# Binder edits along the helical face of a Glaciimonas HPt domain

The target is a histidine-containing phosphotransfer (HPt) domain-containing protein from Glaciimonas: MNQANSYIYIDPLVLFNATGGDIESFRSLSHTFLEIAPPMFERLKTAILVGDAKLIGREIHSFRGTTALVGAIQLTSSLVELEQLVQDQGVSYLAQHIGKLWLLFCLVTQEVKDSIMYFQGDLG

The starting design is a 65-residue minibinder: QSPYDISRKELVRTLAGWLRRLQEAVANGEDDSPETRRRIRFLKSAIRRYIEDPDELERYSDVLN

Predicted complex (target, then binder):
């Protein structure tokens, strides 16, 4: 309970509860997030920079499912907003959002790392 | 369930997406390491554990086989 209150950019209880409260599964999936999510961000960034609307849509959909799994509400909401911008204004206005997305992603990533250490047996 | 919780169906869908990305990386020759193959085996096991009905199992059979 107190561990969830220490986090600003993620909610580790989302994944923990989804695993049925299995600490080993929580840790393994959190480690997998740390390996999988950075390439997802880079693919989205590249898609935005080249202006490939189909690829942007695919990468946003995949990435927001991944960020939602770790309870990254702020980052997930930003991706939903980016999806709306593509629909409303096309791909030309997306590049200016990359910096904010990167900052949020870095903060999310750090807190996932922190949660793995904390859930590993309260070694804090 | 709150709007910020994820369901087991959403968990399975996300993990299947992760599995597909790793399998594609191996198939394309981009990442064929023991670590990547271990992640693939782990994800298959996890997905099978969380699947609750036969329709889900059939839906994801292409990545699980």
């Amino acid at each position: 309970m107190n561990q969830a209150n220490s986090y600003i950019y993620i909610d580790p209880l989302v994944l923990f509860n989804a695993t049925g409260g299995d600490i080993e599964s929580f840790r393994s999936l959190s480690h997998t997030f740390l390996e999988i999510a950075p390439p997802m961000f880079e693919r989205l960034k590249t898609a935005i920079l080249v202006g490939d609307a189909k690829l942007i849509g695919r990468e946003i959909h995949s990435f927001r499912g991944t960020t939602a799994l770790v309870g990254a509400i702020q980052l997930t909401s930003s991706l939903v907003e980016l999806e709306q911008l593509v629909q409303d204004q096309g791909v030309s206005y997306l590049a200016q959002h990359i910096g904010k997305l990167w900052l949020l992603f870095c903060l999310v990533t750090q807190e996932v790392k922190d949660s793995i250490m904390y859930f590993q047996g309260d070694l804090g | 369930q709150s709007p910020y919780d994820i369901s087991r169906k959403e968990l399975v869908r996300t993990l299947a997406g992760w599995l597909r990305r790793l399998q594609e990386a191996v198939a394309n020759g981009e990442d064929d390491s023991p670590e990547t193959r271990r992640r693939i085996r782990f994800l298959k096991s996890a997905i099978r554990r969380y699947i609750e009905d036969p329709d889900e199992l059939e839906r994801y059979s292409d990545v699980l086989n």

The site is mostly helical. Target Leu29, Phe33, Ile36 and Leu69 form a nonpolar center, with Val14, Ala18 and Ile73 to one side and Met40 to the other. Polar and charged residues, including Ser25, Glu35 and Arg43, line the edges. The binder meets this surface with an N-terminal loop and two helices.

All complexes here are computer models, and all binding outcomes are predictions drawn from them. Each mutant is built on the running best and compared with it.

## Helix 2 and its neighbors

Under the edit of arginine 49 to leucine, the binder's predicted affinity moves sharply downward. Arg49, on helix 2, hydrogen bonds to target Ser25, whereas leucine makes no lasting contact. A short nonpolar side chain probably suits this polar edge poorly, though one lost bond may not explain so large a drop. The starting design remains the running best.

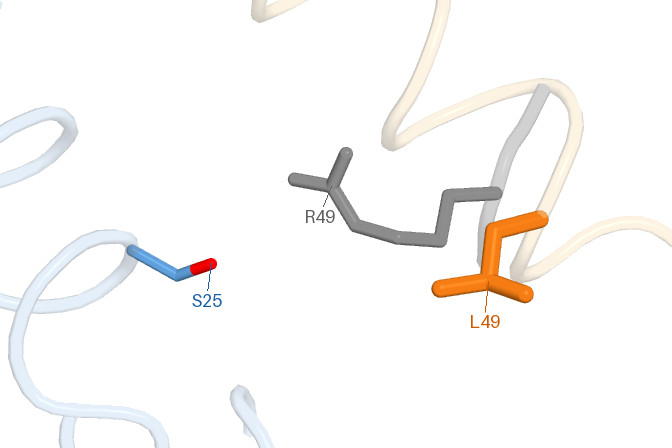
Arginine 49 to leucine beside target Ser25, with the old side chain in gray, the new one in orange and target residues in blue. These views use one predicted model apiece and draw its polar contacts as dashes; a bond that most other predictions lack is treated as absent in the text.

For glutamate 35 to isoleucine, also on helix 2, predicted binding is much lower. The binder's Glu35 lies near the target's own Glu35, and isoleucine removes that pairing of like charges without forming a stable contact. The contacts do not explain the loss, and the glutamate stays.

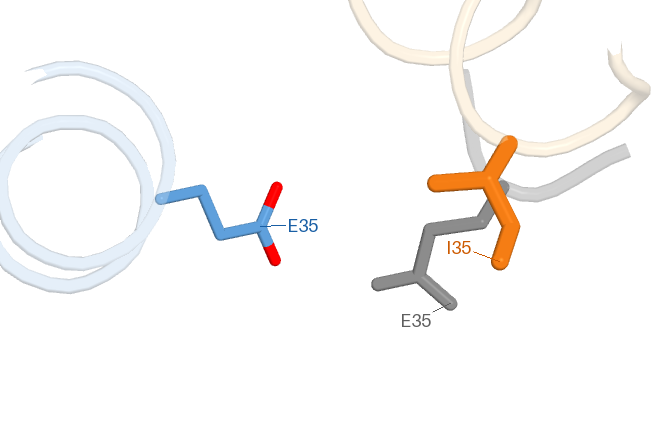
Binder glutamate 35 to isoleucine, shown with target Glu35.

Introducing leucine 22 to isoleucine on helix 1, with leucine 43 to alanine on helix 2, greatly decreases the modeled affinity. Leu22 rests against target Ile36, while Ile22 only grazes target Thr32. Leu43 brushes target Leu29 and Thr32, and alanine keeps just the faint Leu29 contact. The binder also shifts, and its Arg21 loses target Met40 and a salt bridge to target Glu59. Altered packing may have unseated the helices, but this mutant cannot say which edit is responsible. Neither is kept.

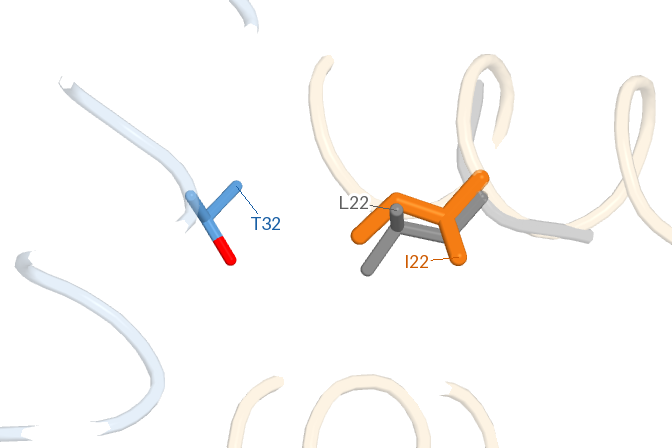
Leucine 22 to isoleucine near target Thr32, with the old binder laid onto the new pose.

Alanine 46 to phenylalanine, on helix 2, is flagged as probably tighter than the running best in the model. Alanine has no steady contact, but the ring reaches target Thr19 and Leu29, and binder Phe42 adds a contact with target Ser25. Filling space beside the nonpolar center appears to outweigh the packing lost by binder Tyr4 and Tyr50. Phe46 is carried forward.

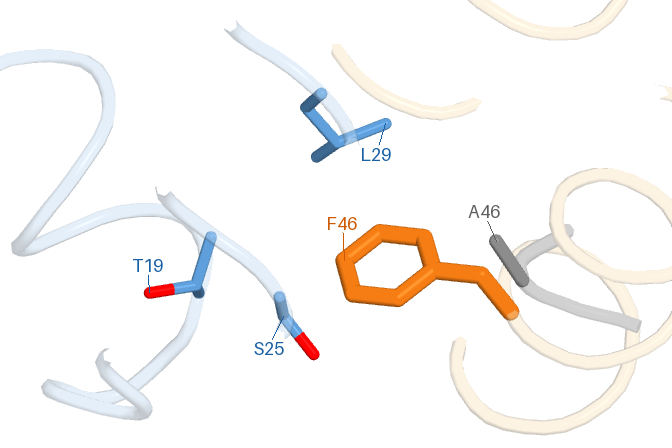
Alanine 46 to phenylalanine among target Thr19, Ser25 and Leu29.

## The N-terminal loop and the central patch

What tyrosine 4 to asparagine and isoleucine 6 to valine do to predicted binding is strengthen it. In the running best, Tyr4 only skims target Val14, whereas Asn4 settles against target Ile73. Val6 keeps the isoleucine's contacts with target Val14 and Leu69. Smaller side chains may let this loop lie more comfortably on the target, though the credit cannot be divided. Both join the running best.

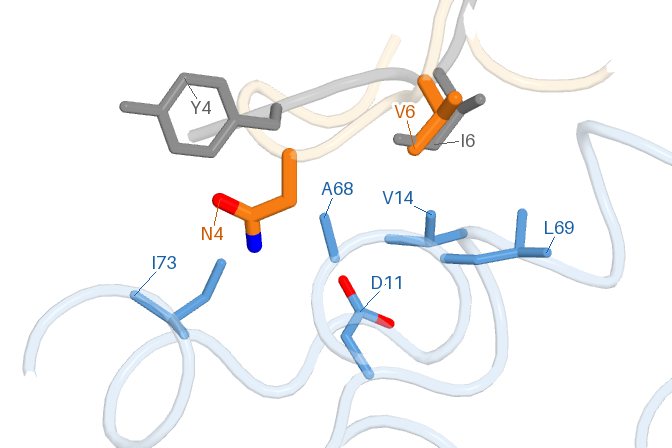
Tyrosine 4 to asparagine and isoleucine 6 to valine, with target Val14, Ala68, Leu69 and Ile73.

Under leucine 22 to isoleucine alone, the computed affinity hardly moves. Both side chains meet target Ile36, and the other changes are small, mainly around binder Arg39. Either isomer seems able to cover this spot. That casts suspicion on Ala43 in the earlier pair, although the rest of the binder has changed since then. Leu22 stays.

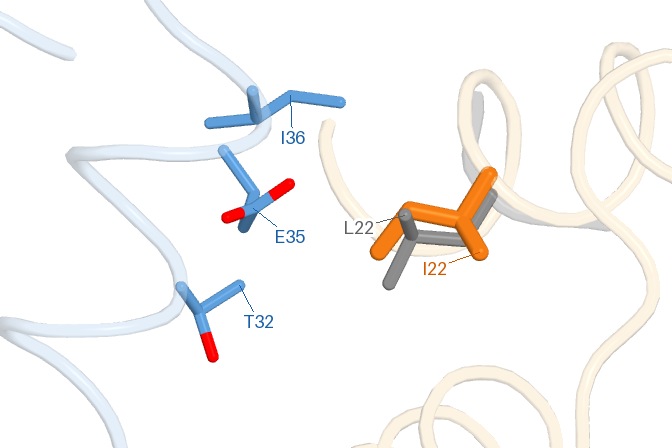
Leucine 22 to isoleucine beside target Thr32, Glu35 and Ile36.

For leucine 11 to methionine with phenylalanine 46 to leucine, predicted binding is far lower. Met11, on helix 1, retains the contacts with target Ala18 and Leu69. Leu46 still reaches target Leu29 but gives up the ring's contacts with Thr19 and Ser25. The smaller footprint at 46 is a plausible cause, though methionine could contribute. Both edits are dropped.

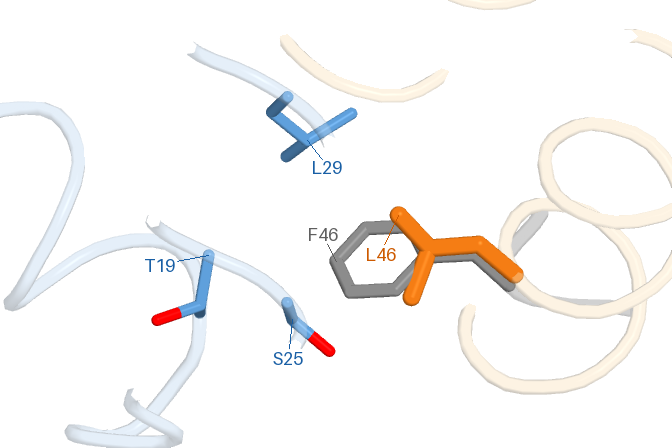
Phenylalanine 46 to leucine, shown with target Thr19, Ser25 and Leu29.

Introducing arginine 13 to asparagine and tryptophan 18 to leucine, both on helix 1, severely decreases the predicted affinity. Arg13 lies lightly against target His61 and Gly65. Trp18 spans target Leu29, Thr32, Phe33, Ile36 and Leu69, and both contacts and hydrogen bonds to Thr66. The mutant cannot be placed reliably on the target, so its contacts are unknown. Leucine has neither the indole's breadth nor its hydrogen-bond donor, making it the likelier culprit. The pair is discarded.

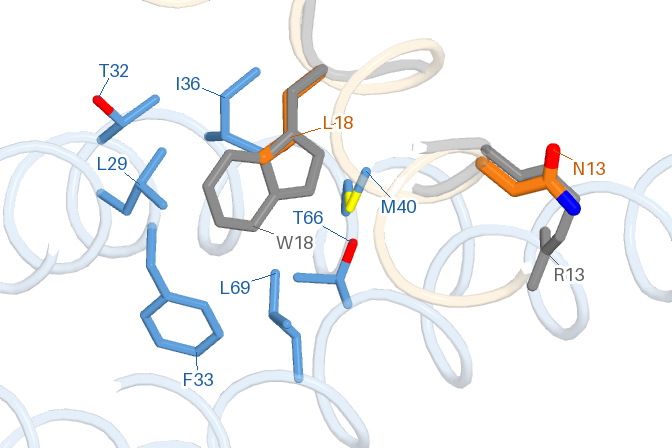
Tryptophan 18 to leucine and arginine 13 to asparagine, laid onto the earlier design's pose, with target Leu29, Phe33, Ile36, Thr66 and Leu69.

## The charged rim and the flanking contacts

Arginine 39 to histidine, on helix 2, comes out as probably looser than the running best in the model. Arg39 lies along target His31 and Thr32 and forms a salt bridge with target Glu35. Histidine touches the same residues and hydrogen bonds to Thr32, but the salt bridge is gone. A mostly neutral ring seems an inadequate substitute for a positive charge here, and Arg39 stays.

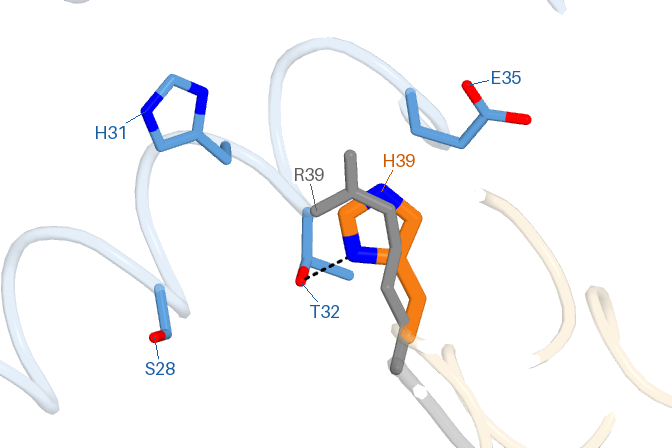
Arginine 39 to histidine near target Ser28, His31, Thr32 and Glu35.

What leucine 15 to arginine and arginine 21 to proline do to predicted binding is weaken it drastically. Leu15 sits against target Leu29. Arg21 runs over target Ile36 and Met40 and makes polar bonds to Glu59 and Ser62. The mutant yields no trustworthy placement. Either edit could be to blame, since one brings charge to a nonpolar contact and the other puts a helix breaker inside helix 1. Neither is retained.

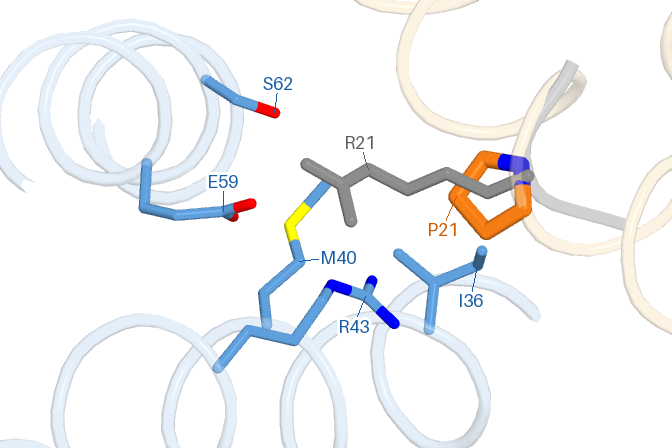
Arginine 21 to proline, laid onto the earlier design's pose, with target Ile36, Met40, Arg43, Glu59 and Ser62.

Under asparagine 4 to threonine with phenylalanine 42 to arginine, the modeled affinity falls steeply. Thr4 keeps target Ile73 and adds Ala68 and Gly71. On helix 2, however, Phe42 covers target Ser25, Ser28 and Leu29, while arginine only brushes Ser28. Losing that aromatic cover may dominate, though the edits are not separated. The running best is unchanged.

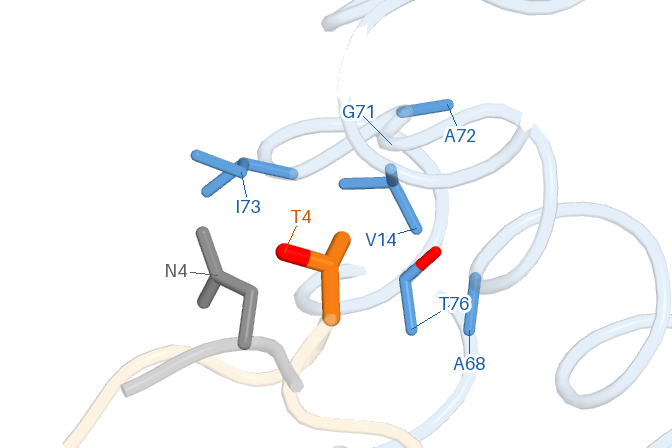
Asparagine 4 to threonine near target Ala68, Gly71 and Ile73, with the old binder laid onto the new pose.

For leucine 22 to arginine, computed binding is much lower. Arginine trades the contact with target Ile36 for a salt bridge with target Glu35, and binder Arg39 comes away from target His31 and Thr32. The new charge pair apparently cannot repay the lost packing, which fits the tolerance for isoleucine here. Leu22 is retained.

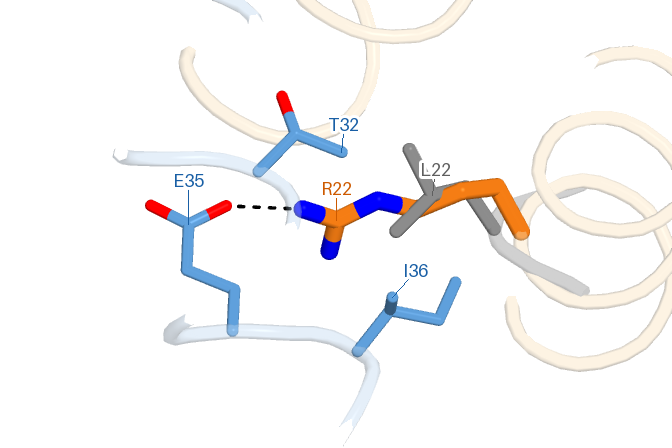
Leucine 22 to arginine with target Thr32, Glu35 and Ile36.

Introducing asparagine 4 to threonine with leucine 43 to glutamate sharply decreases the expected affinity. Thr4 again meets target Ala68, Gly71 and Ile73. Glu43 goes beyond leucine's light contacts, hydrogen bonding to target Ser28 and Thr32 and pressing on Leu29. Meanwhile binder Leu22 loses target Ile36, and binder Arg21 loses its polar bonds. A charge beside Leu29 may disturb the fit, but Thr4 appears in this pair and the earlier one and cannot be cleared. Both edits are set aside.

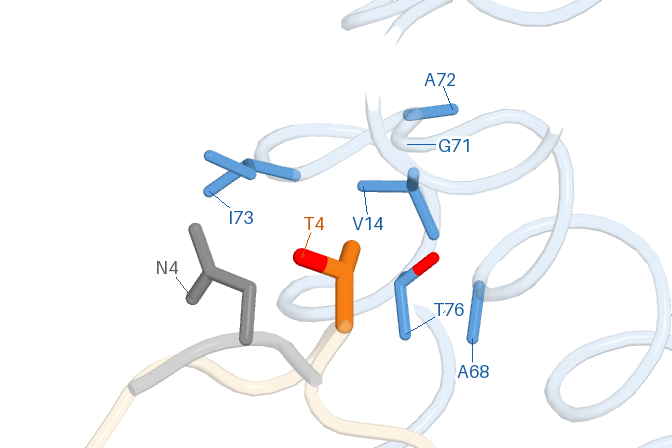
Asparagine 4 to threonine beside target Ala68, Gly71 and Ile73, with the old binder superposed on the new pose.

Serine 2 to histidine is flagged as probably indistinguishable from the running best in predicted binding. Ser2, in the N-terminal loop, just reaches target Asp11. Histidine hydrogen bonds to that aspartate and touches target Leu13, and binder Asp5 gains a bond to target Asn17. Such peripheral bonds may gain little over bonds to water. Ser2 stays.

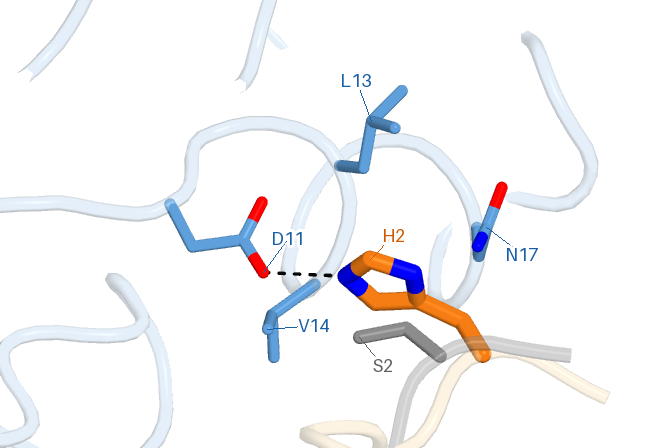
Serine 2 to histidine near target Asp11, Leu13, Val14 and Asn17.

## Both helices across the site

What leucine 22 to phenylalanine and arginine 49 to tyrosine do to modeled binding is weaken it greatly. Phe22 keeps target Ile36 and adds Thr32, while Tyr49 loses the arginine's now faint contact with target Ser25. Binder Trp18 also loses target Leu29, and binder Val6 loses target Leu69. The ring at 22 may crowd the center, but replacing Arg49 was already costly by itself and could be enough. Neither edit is kept.

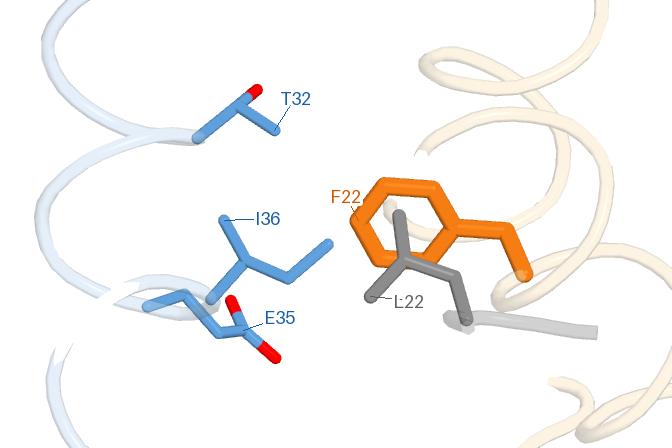
Leucine 22 to phenylalanine beside target Thr32, Glu35 and Ile36.

Under arginine 21 to methionine with tyrosine 50 to arginine, the predicted affinity moves upward. Arg21 bonds to target Glu59 and Ser62 but sits close to the like-charged target Arg43. Methionine gives up those bonds and lies against target Ile36, Pro39, Met40 and Arg43. On helix 2, Arg50 replaces the tyrosine's hydrogen bond to the backbone of target Thr19 with light contacts to Ala18 and Thr19. Better nonpolar packing and less repulsion at 21 offer a reasonable explanation, though neither edit is tested alone. Both are carried forward.

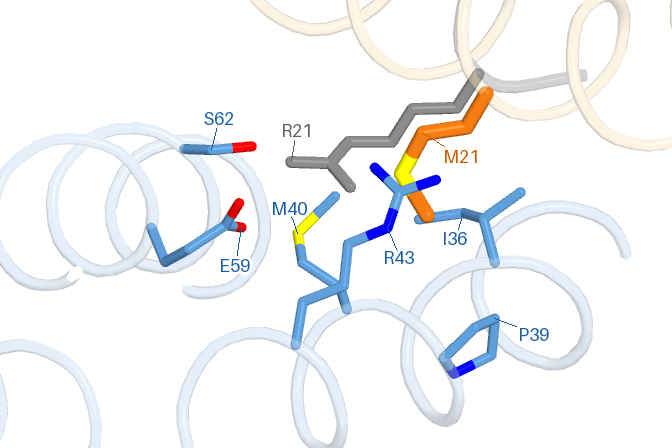
Arginine 21 to methionine among target Ile36, Pro39, Met40, Arg43, Glu59 and Ser62.

For arginine 39 to lysine, predicted binding is about steady. Lysine keeps the salt bridge to target Glu35, although packing on target His31 and Thr32 disappears, as does a hydrogen bond from binder Thr36 to that glutamate. Set beside the histidine mutant, this suggests that charge matters most at 39. Arg39 remains.

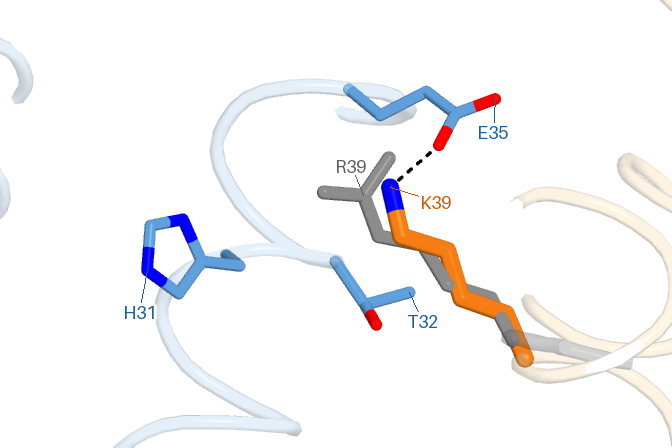
Arginine 39 to lysine with target His31, Thr32 and Glu35.

Introducing leucine 11 to arginine and leucine 15 to valine greatly decreases the computed affinity. Arg11 still lies against target Ala18 and Leu69, but brings a charge to that nonpolar patch. Val15 only grazes target Leu29 and Leu69, where leucine sat firmly on Leu29. The binder's loop also loses its hold on target Ile73 and Leu69. Either edit might loosen this end of the interface, and both are dropped.

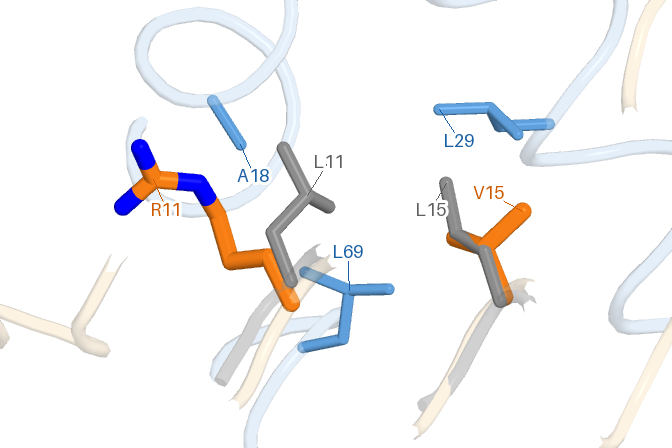
Leucine 11 to arginine and leucine 15 to valine, with target Ala18, Leu29 and Leu69.

## What the target asks of a binder

The best design overall carries Asn4, Val6, Met21, Phe46 and Arg50. It is predicted to bind far better than the start, and its interface is modeled with confidence.

Its sequence is: QSPNDVSRKELVRTLAGWLRMLQEAVANGEDDSPETRRRIRFLKSFIRRRIEDPDELERYSDVLN

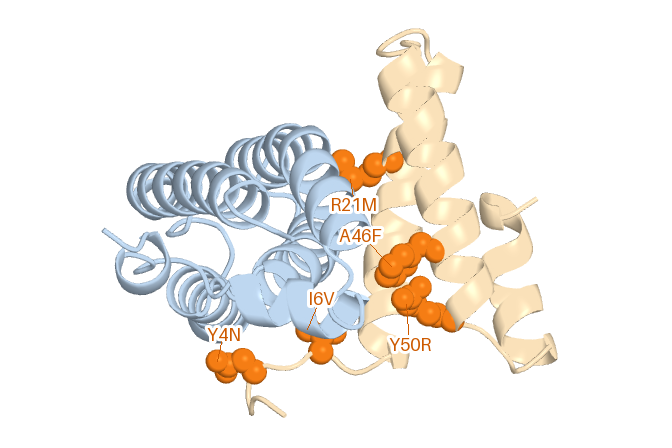
The whole final complex, with the target in pale blue, the binder in pale orange and side chains that differ from the start as orange spheres.

The predictions favor a broad nonpolar center. Binder Trp18 spans it and hydrogen bonds to target Thr66, while Leu11 and Leu15 cover target Ala18, Leu69 and Leu29. Binder Phe42 and Phe46 extend that cover toward target Ser25 and Thr19, with the ring at 46 supported by an edit of its own. Position 22 suits leucine or isoleucine against target Ile36.

At the edges, they favor arginine or lysine at binder position 39, facing target Glu35. Methionine at 21, lying over target Met40 and Arg43, is favored together with Arg50, as is the compact loop pair of Asn4 and Val6. Binder Glu35 and Arg49 are worth keeping, even though their contacts do not fully show why.

The models argue against arginine at 22 and, less directly because the edits came in pairs, against shrinking or charging the central nonpolar residues, replacing Leu43, or placing proline in helix 1. An extra hydrogen bond or salt bridge is not enough to predict tighter binding here, especially when it costs packing across the center.